# Reshaping a nanobody interface against a YdhG-like domain-containing protein

Target, a YdhG-like domain-containing protein: MATTFADVDEYIAALPEDVRPLLEGIRRSVRTVVPDVGETISYAMPTFLLDGQPLLHVAAWKKHIGVYPLPAMDDDLARDVEPFRGAKDTMRLPLDAVPYELFERVLAAMLQQRRAGVG

Starting nanobody (VHH): QVQLQESGGGLVQPGGSLRLSCAASGFISSDASDSWVRQAPGEGREWVSSISEDGDRTYYADSVKGRFTIARDNVKNTLYLLMDSLKSDDTAVYYCARRERFPRGDKLSWGQGTQVTVSS

Predicted structure:
């Protein structure tokens, strides 16, 4: 198998020393908002699970942490997220100023939608 | 590990109010986040609200925004859910959940649940 990491701990340990705490911060935000969250590696990226189903993926890149996919958002949240949008359904969290509270708002939007028919 | 016990549920008319409590006992960590989750009969669990470790950040499902308030009293080690303007759709068993952070890893604990019934 060509899997590069066994788990999220191994993924984080392979990051540059100054990036590790940023991804740990993301992990902490996920655990703050999502009460029963699992984690695994999928597509060589940290993947957070709700009820065994992917809720989101994150990956560290040269200048940002990518979040995949963005959920449906109300107008206020979409406006606040717009400066951080990447291609299609992605959010880019800049490494020099990770917006943890905004990310947590996006997590809440993801979480509330799981009961609405997307598992 | 912490032990959690919910209370304060009951039968209420639409438009009414209830305050749910979730008392924590046993070994209690100051580095913990808390949530309320509900489950109606025959349905999956629905997330309701979360509060951050320092209490400064609160989050709500759209279905309860403006009607429910999550709060925590760290002196009494008690989590609250203040529920106003209750609707029949709010009928469910309400559970509290606490994720405590420890050097060896997080511990997730659930309460046993308290029934809220909003009858027309």
């Amino acid at each position: 198998m060509a899997t590069t990491f066994a788990d999220v701990d191994e993924y984080i340990a392979a990051l540059p020393e100054d990036v590790r705490p940023l991804l740990e911060g993301i992990r902490r935000s996920v655990r703050t908002v999502v009460p029963d969250v699992g984690e695994t590696i999928s597509y060589a990226m940290p993947t957070f699970l709700l009820d065994g189903q992917p809720l989101l993926h994150v990956a560290a890149w040269k200048k940002h942490i990518g979040v995949y996919p963005l959920p449906a958002m109300d107008d206020d949240l979409a406006r606040d997220v717009e400066p951080f949008r990447g291609a299609k359904d992605t959010m880019r969290l800049p490494l020099d100023a990770v917006p943890y509270e905004l990310f947590e708002r996006v997590l809440a939007a993801m979480l509330q939608q799981r009961r609405a028919g997307v598992g | 590990q912490v032990q959690l016990q919910e209370s304060g549920g009951g039968l209420v008319q639409p438009g009414g109010s209830l305050r749910l409590s979730c008392a924590a006992s046993g070994f209690i960590s100051s580095d913990a986040s808390d949530s309320w989750v509900r489950q109606a009969p025959g349905e999956g669990r629905e997330w309701v609200s979360s509060i951050s470790e320092d209490g400064d950040r609160t989050y709500y499902a759209d279905s309860v925004k403006g009607r429910f308030t999550i709060a925590r009293d760290n002196v009494k080690n008690t989590l609250y859910l203040l529920m106003d303007s209750l609707k029949s759709d709010d009928t469910a068993v309400y559970y509290c959940a606490r994720r405590e952070r420890f050097p060896r890893g997080d511990k997730l604990s659930w309460g046993q649940g308290t029934q809220v019934t909003v009858s027309s």

The site spans two helical stretches of the target, R28 to V33 and E101 to R115, plus loop residues including P35, D36 and D51. Charged side chains surround a nonpolar patch made of the target's V33, P35, A108 and L111. The binder meets it with all three CDRs and with framework residues such as W47.

Numbering is sequential along each chain, not an antibody scheme. None of these binders has been made or assayed; both structures and outcomes are computed. Every substitution is in the binder, and each mutant is built from the running best, which it replaces only if predicted to bind better.

## CDR2 and CDR3 along the helices

The first mutant combines S to I at position 35, E to Y at position 53 and Y to M at position 59, and is likely a large setback. Originally, binder S35 rests on target P35, binder E53 engages target R28 and T32, and binder Y59 lies across target V33, E104, R105 and A108, hydrogen bonding to E104. The mutant cannot be placed reliably, so any cause is an inference, but methionine has neither tyrosine's ring nor its hydroxyl.

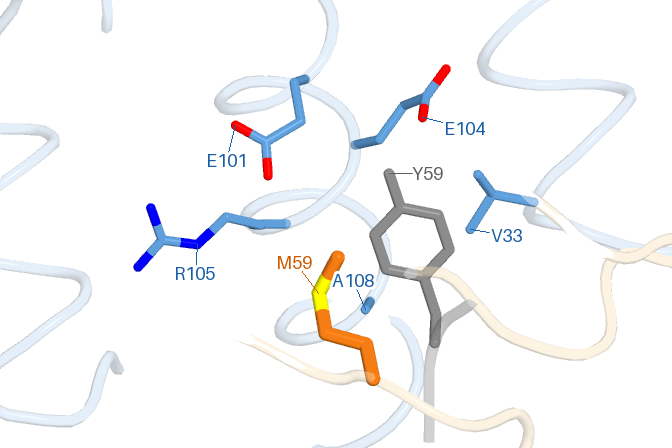
Y to M at position 59, old side chain in gray and new in orange, with target V33, E104, R105 and A108 in blue. These views use one predicted model apiece and draw its polar contacts as dashes; the text goes by what most predictions agree on, which may be fewer bonds.

Under I to T at position 28 and R to F at position 101, predicted affinity moves sharply upward. Binder R101 hydrogen bonds to target T32 but puts its positive charge beside target R28. F101 instead lies against target R28 and R31, plausibly removing repulsion and offering both arginines an aromatic surface. The gain comes although binder positions 101 and 53 both lose their hydrogen bonds to T32. Position 28 makes no lasting contact, though its share is not isolated. This becomes the running best.

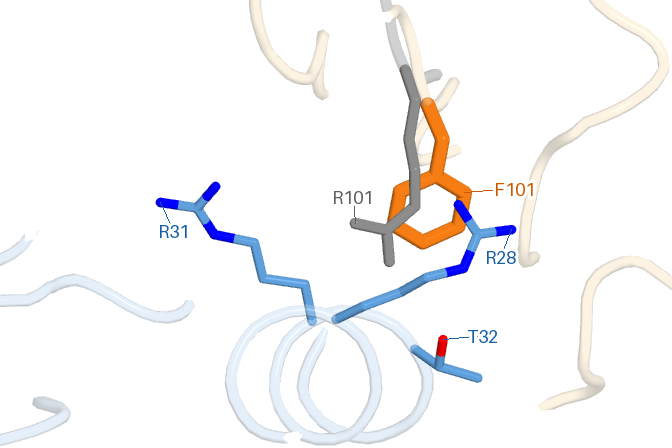
R to F at position 101 beside target R28, R31 and T32.

Against the running best, F to L at position 101 with L to R at position 108 likely loses heavily on binding. No dependable pose emerges. Leucine gives up the ring facing target R28 and R31, while arginine puts a charge where binder L108 covers target P35 and D36. Either could be costly, despite the acid nearby.

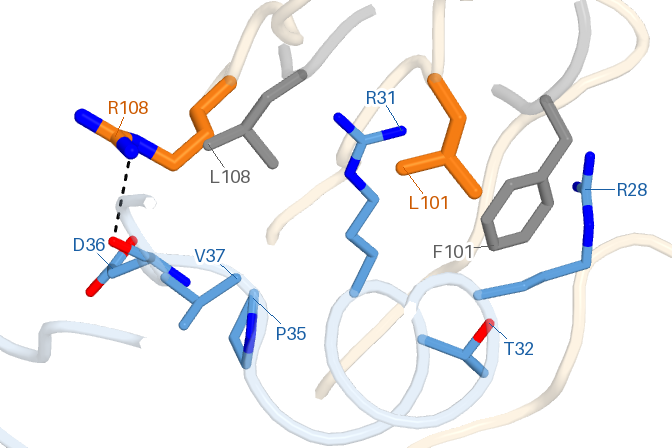
F to L at position 101 and L to R at position 108, with target R28, R31, P35 and D36.

E to Y at position 53 with Y to K at position 59 is likely a major step backward. Binder E53 can no longer form its salt bridge to target R28. Lysine might pair with target E104, but probably cannot replace a ring spread over target V33 and A108. The new contacts are too uncertain to check.

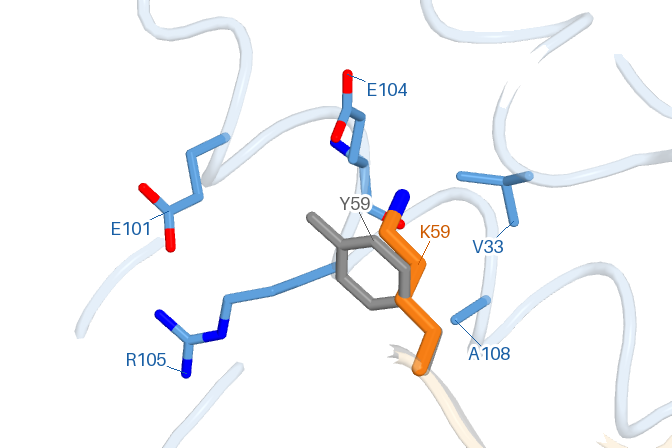
Y to K at position 59, laid onto the earlier pose near target V33, E104 and A108.

With E to Y at position 53 and Y to D at position 59, modelled affinity drops steeply. The same original contacts are at stake, and again the complex is unresolved. Aspartate is short and would bring negative charge toward target E104. Neither charge has helped at position 59, although both mutants share Y53, which could also be responsible.

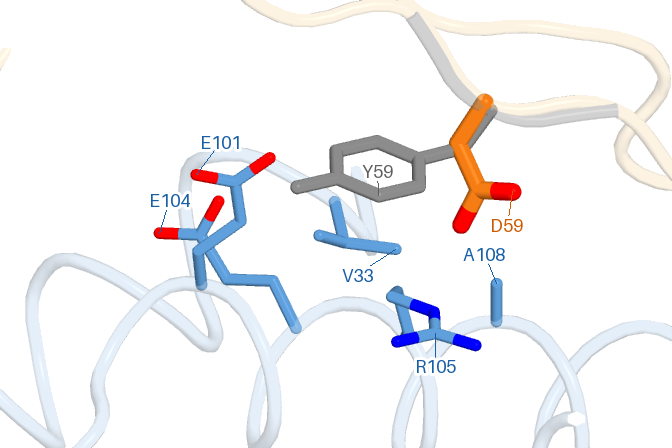
Y to D at position 59, overlaid on the earlier pose with target V33, E104 and R105.

Y to R at position 59 plus D to E at position 106 likely binds far less well than the running best. Binder D106 forms a salt bridge with target R31, and glutamate keeps that charge at greater length. Losing the tyrosine's fit beside target R105 looks the more drastic change, though there is no trustworthy structure to confirm it.

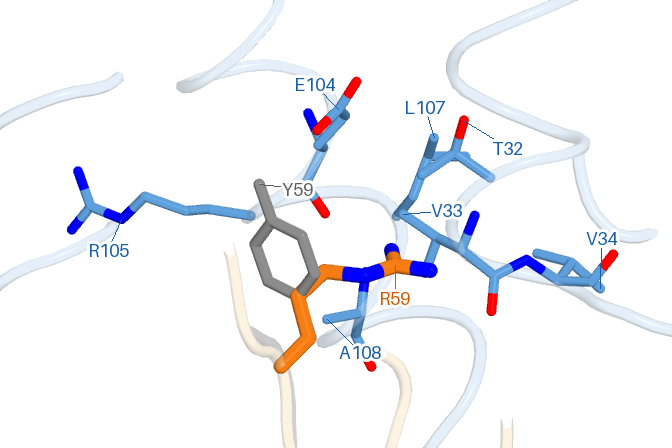
Y to R at position 59 on the earlier pose, among target V33, E104, R105 and A108.

## Around target T32 and the flanking charges

Combining S to K at position 33, R to H at position 57 and R to D at position 99 is likely a severe setback. Binder S33 sits against target T32, binder R57 pairs with target E104, and binder R99 hydrogen bonds to the backbone of target P35. Aspartate might seem attractive because R99 lies near target R31, but it cannot donate that bond. Crowding by lysine and a lost salt bridge are also possible; the mutant finds no convincing placement.

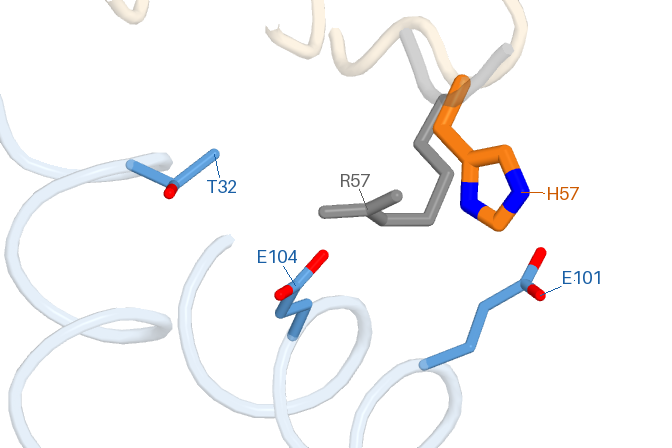
R to H at position 57, laid onto the earlier pose with target T32, E101 and E104.

Under E to Q at position 53, Y to H at position 59 and L to M at position 108, predicted affinity moves downward. Binder Q53 only grazes target R28, without the salt bridge. Binder H59 keeps target V33 and the hydrogen bond to E104 but loses R105 and A108, suggesting that tyrosine's reach matters as well. Binder M108 covers the same residues as leucine. Farther away, salt bridges from binder R45 to target D36 and binder E46 to target R115 disappear.

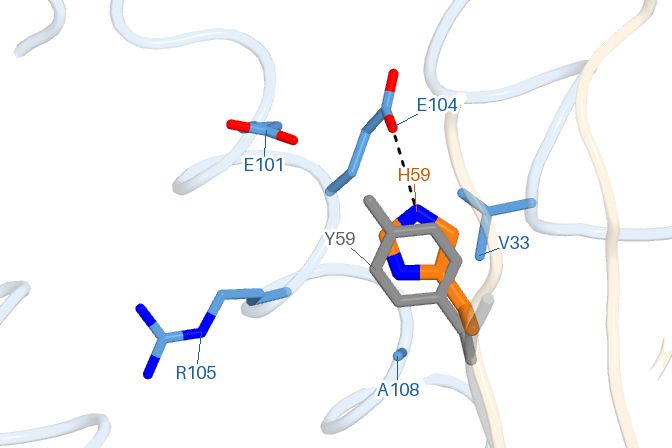
Y to H at position 59 with target V33, E104, R105 and A108.

Against the running best, S to A at position 33 with D to L at position 56 likely wins on binding. Alanine touches target T32 just as serine does, so the hydroxyl appears dispensable. Position 56 has no persistent target contact before or after. The contacts do not explain the gain, and both substitutions carry forward.

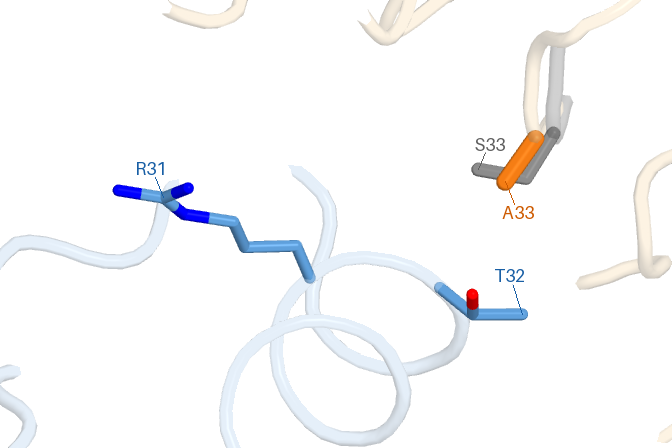
S to A at position 33 beside target R31 and T32.

R to G at position 57 with D to R at position 106 is likely a large loss. Glycine removes the side chain that lies on target E101 and pairs with E104, while arginine turns an attraction to target R31 into potential repulsion. Poorer charge matching on both helices is a reasonable reading, though the bound geometry is uncertain.

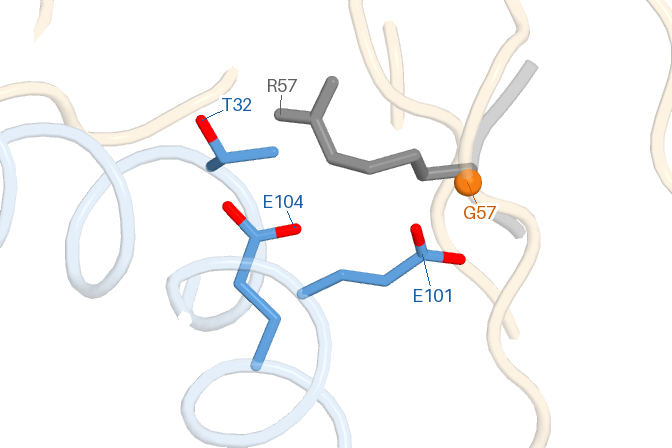
R to G at position 57 on the earlier pose, near target E101 and E104.

With A to D at position 33 and R to Q at position 99, computed affinity falls a long way. Aspartate introduces a charge where alanine fits against target T32. Glutamine can donate hydrogen bonds, but may be too short to reach the target backbone at P35 as arginine does. Neither idea can be checked, as the mutant has no settled pose.

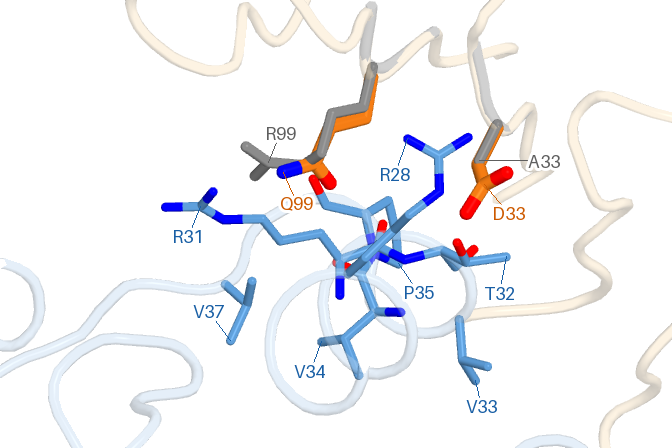
R to Q at position 99 and A to D at position 33, overlaid on the earlier pose with target R31, T32 and P35.

A to Y at position 33, S to Y at position 50 and L to K at position 108 together likely lose badly to the running best. Binder A33 and S50 are small residues close against the target, with S50 hydrogen bonding to the backbone of target V33. Tyrosines may simply not fit, and lysine is probably a poorer partner than leucine for target P35. No reliable complex is predicted.

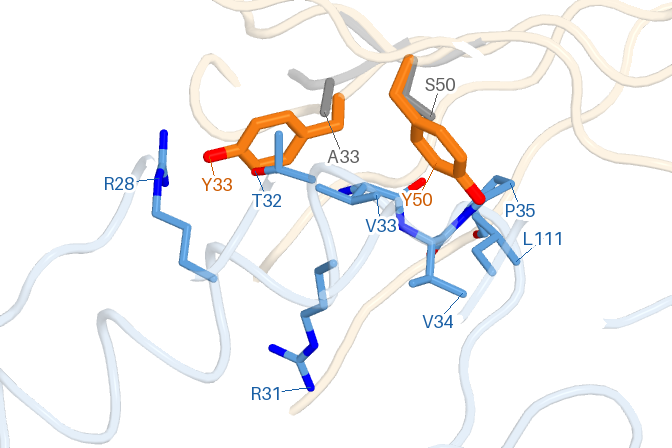
S to Y at position 50 and A to Y at position 33 on the earlier pose, with target T32, V33 and P35.

## The target's R31 to V37 stretch and its neighbors

Y to H at position 59, R to H at position 99 and D to V at position 106 likely add up to a major setback. The histidines shorten the binder's reach toward target A108 and P35, and valine cannot pair with the charge of target R31. With the docking uncertain, these possible costs cannot be separated.

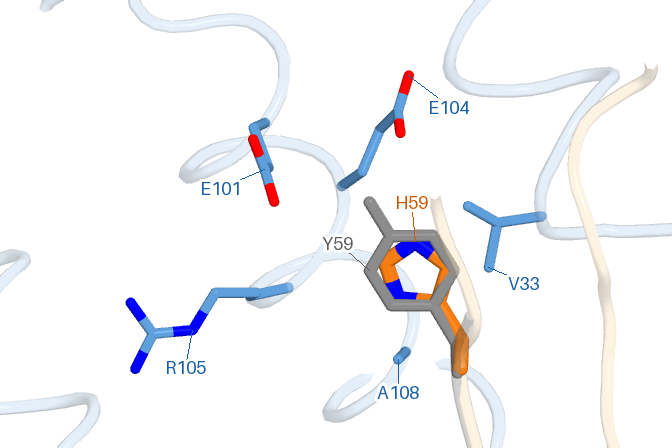
Y to H at position 59, laid onto the earlier pose beside target V33, E104 and A108.

Under D to E at position 34, E to P at position 53 and D to Y at position 106, predicted affinity moves upward. Binder Y106 gives up the salt bridge to target R31 but still lies against it, and adds a hydrogen bond to the backbone of target V37. Binder P53 only brushes target R28 and T32, so that position's salt bridge is evidently dispensable too. Position 34 remains without a stable contact.

The neighbors also adjust. Binder R99 leaves the like-charged side chain of target R31 and shifts its backbone hydrogen bonding from target P35 to R31 and T32, while the binder's own V37 now meets target P35. This rearrangement may explain the gain, but no single substitution can claim it. All three join the running best.

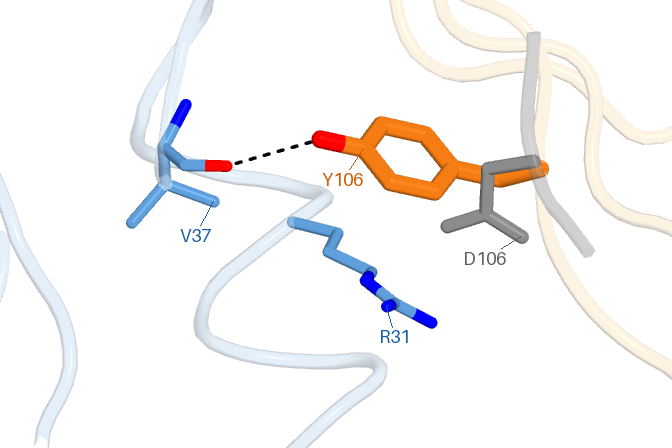
D to Y at position 106 with target R31 and V37.

Against the running best, A to V at position 33, R to H at position 57 and Y to R at position 59 likely lose by a wide margin. The binder adopts a different pose. Its V33 leaves target T32 and skims target D51 and V118, its H57 has no regular partner, and its R59 contacts target Q53, V118 and the backbone of D51. Replacing both CDR2 partners of target E104 may undermine the original orientation.

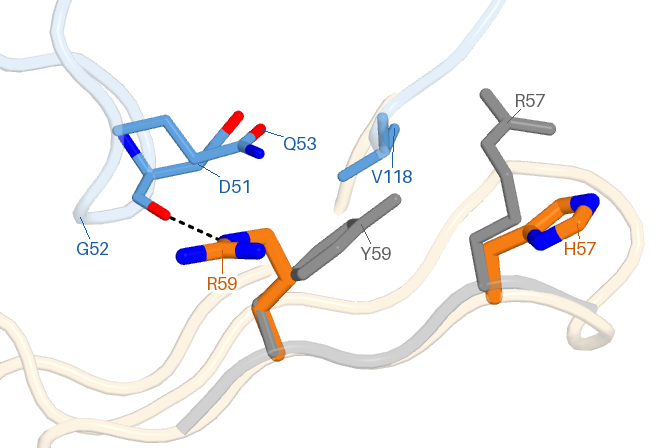
Y to R at position 59 and R to H at position 57, with the old binder laid onto the new pose near target D51, Q53 and V118.

The combination of D to K at position 31, S to D at position 50 and P to N at position 53 is likely a big step down. Lysine reverses the charge that pairs with target R28, and aspartate would bury an acid where serine bonds to the backbone of target V33. Binder P53 has little contact to lose, although it may shape CDR2. These remain guesses without a credible pose.

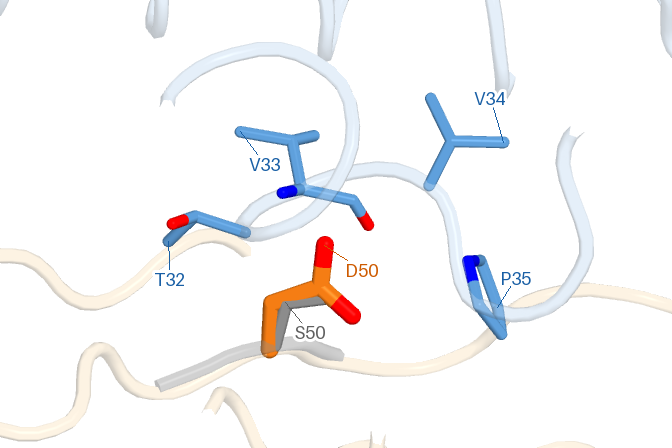
S to D at position 50 on the earlier pose, beside target T32, V33, V34 and P35.

With S to H at position 52 and R to V at position 99, expected affinity declines sharply. Binder S52 only just reaches target T32, and histidine may crowd that spot. Valine's side chain cannot reproduce the hydrogen bonds from binder R99 to the backbone of target R31 and T32. Where this mutant would sit is unclear.

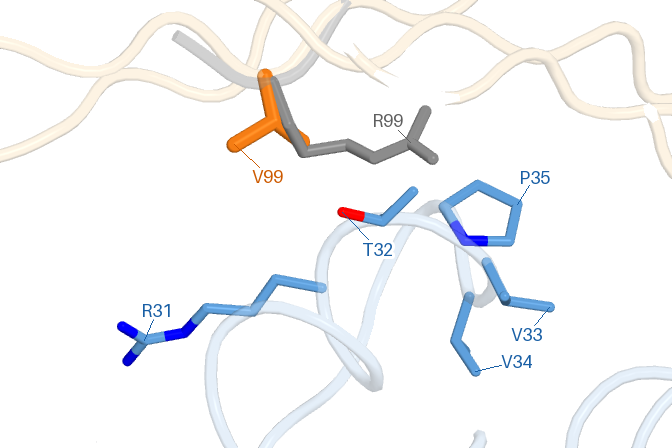
R to V at position 99, overlaid on the earlier pose with target R31, T32 and P35.

R to F at position 99 with Y to D at position 106 likely falls far short of the running best on binding. Binder F99 leans on target R31 but loses arginine's backbone hydrogen bonds and its contact with target P35. Binder D106 loses tyrosine's hold on target R31 and V37 without recovering its earlier salt bridge, which suggests that its contacts depend on the surrounding residues.

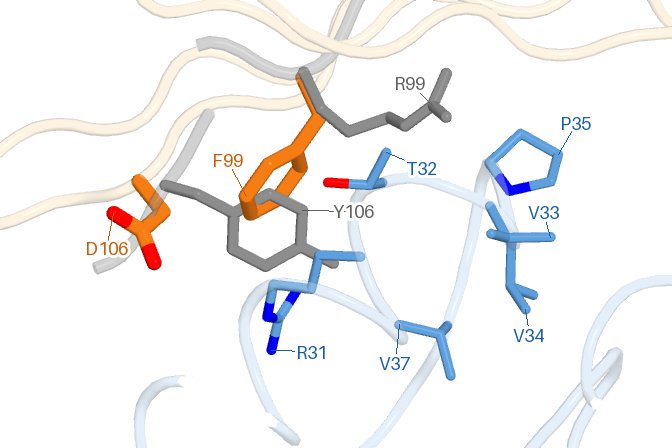
R to F at position 99 and Y to D at position 106, with target R31, T32, P35 and V37.

S to G at position 50 with R to Y at position 99 is likely a large setback. Glycine removes the hydroxyl that bonds to the backbone of target V33, and a rigid tyrosine probably cannot mimic arginine's spread of donors along the backbone of target R31 and T32. The prediction offers no firm replacement contacts.

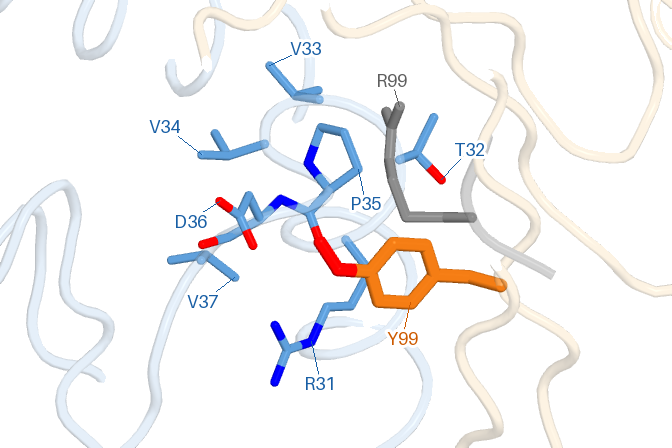
R to Y at position 99 near target R31, T32, P35 and D36.

## The whole interface

The best design overall is predicted to bind far better than the start, with a confidently modelled interface. It carries I to T at position 28, S to A at position 33, D to E at position 34, E to P at position 53, D to L at position 56, R to F at position 101 and D to Y at position 106.

Final sequence: QVQLQESGGGLVQPGGSLRLSCAASGFTSSDAAESWVRQAPGEGREWVSSISPDGLRTYYADSVKGRFTIARDNVKNTLYLLMDSLKSDDTAVYYCARREFFPRGYKLSWGQGTQVTVSS

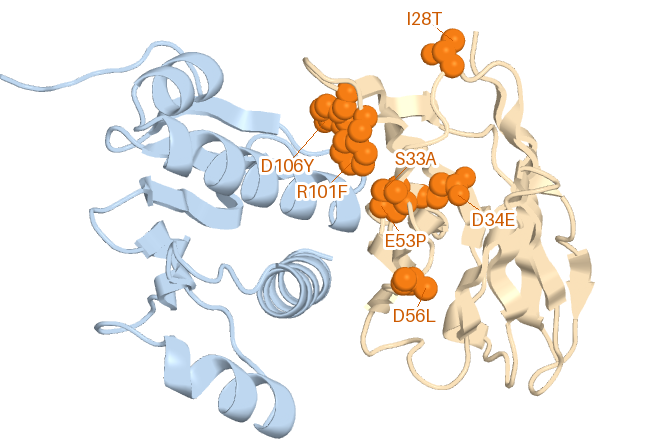
The final complex, with the target in pale blue, the binder in pale orange and side chains that differ from the start as orange spheres.

The predictions favor aromatic side chains against target R28 and R31, supplied by binder F101 and Y106, with binder D31 providing a countercharge to R28. They also favor hydrogen bonds to the target backbone from binder S50, R99 and Y106. On the other helix, binder Y59 offers a broad ring with a hydroxyl, and binder R57 a positive partner for target E104.

Binder position 33 appears best kept small against target T32, and leucine is the favored residue at position 108. The binder's W47 covers the nonpolar patch, and its R45 and W110 meet target D36, though none of these three is varied.

The predictions argue against bulk or charge at binder positions 33 and 50, positive residues at 31, 101, 106 and 108, and replacing binder R57, Y59 or R99. Because every mutant changes several residues, these are patterns rather than isolated effects. The most consistent is to keep tyrosine at position 59 and arginine at position 99.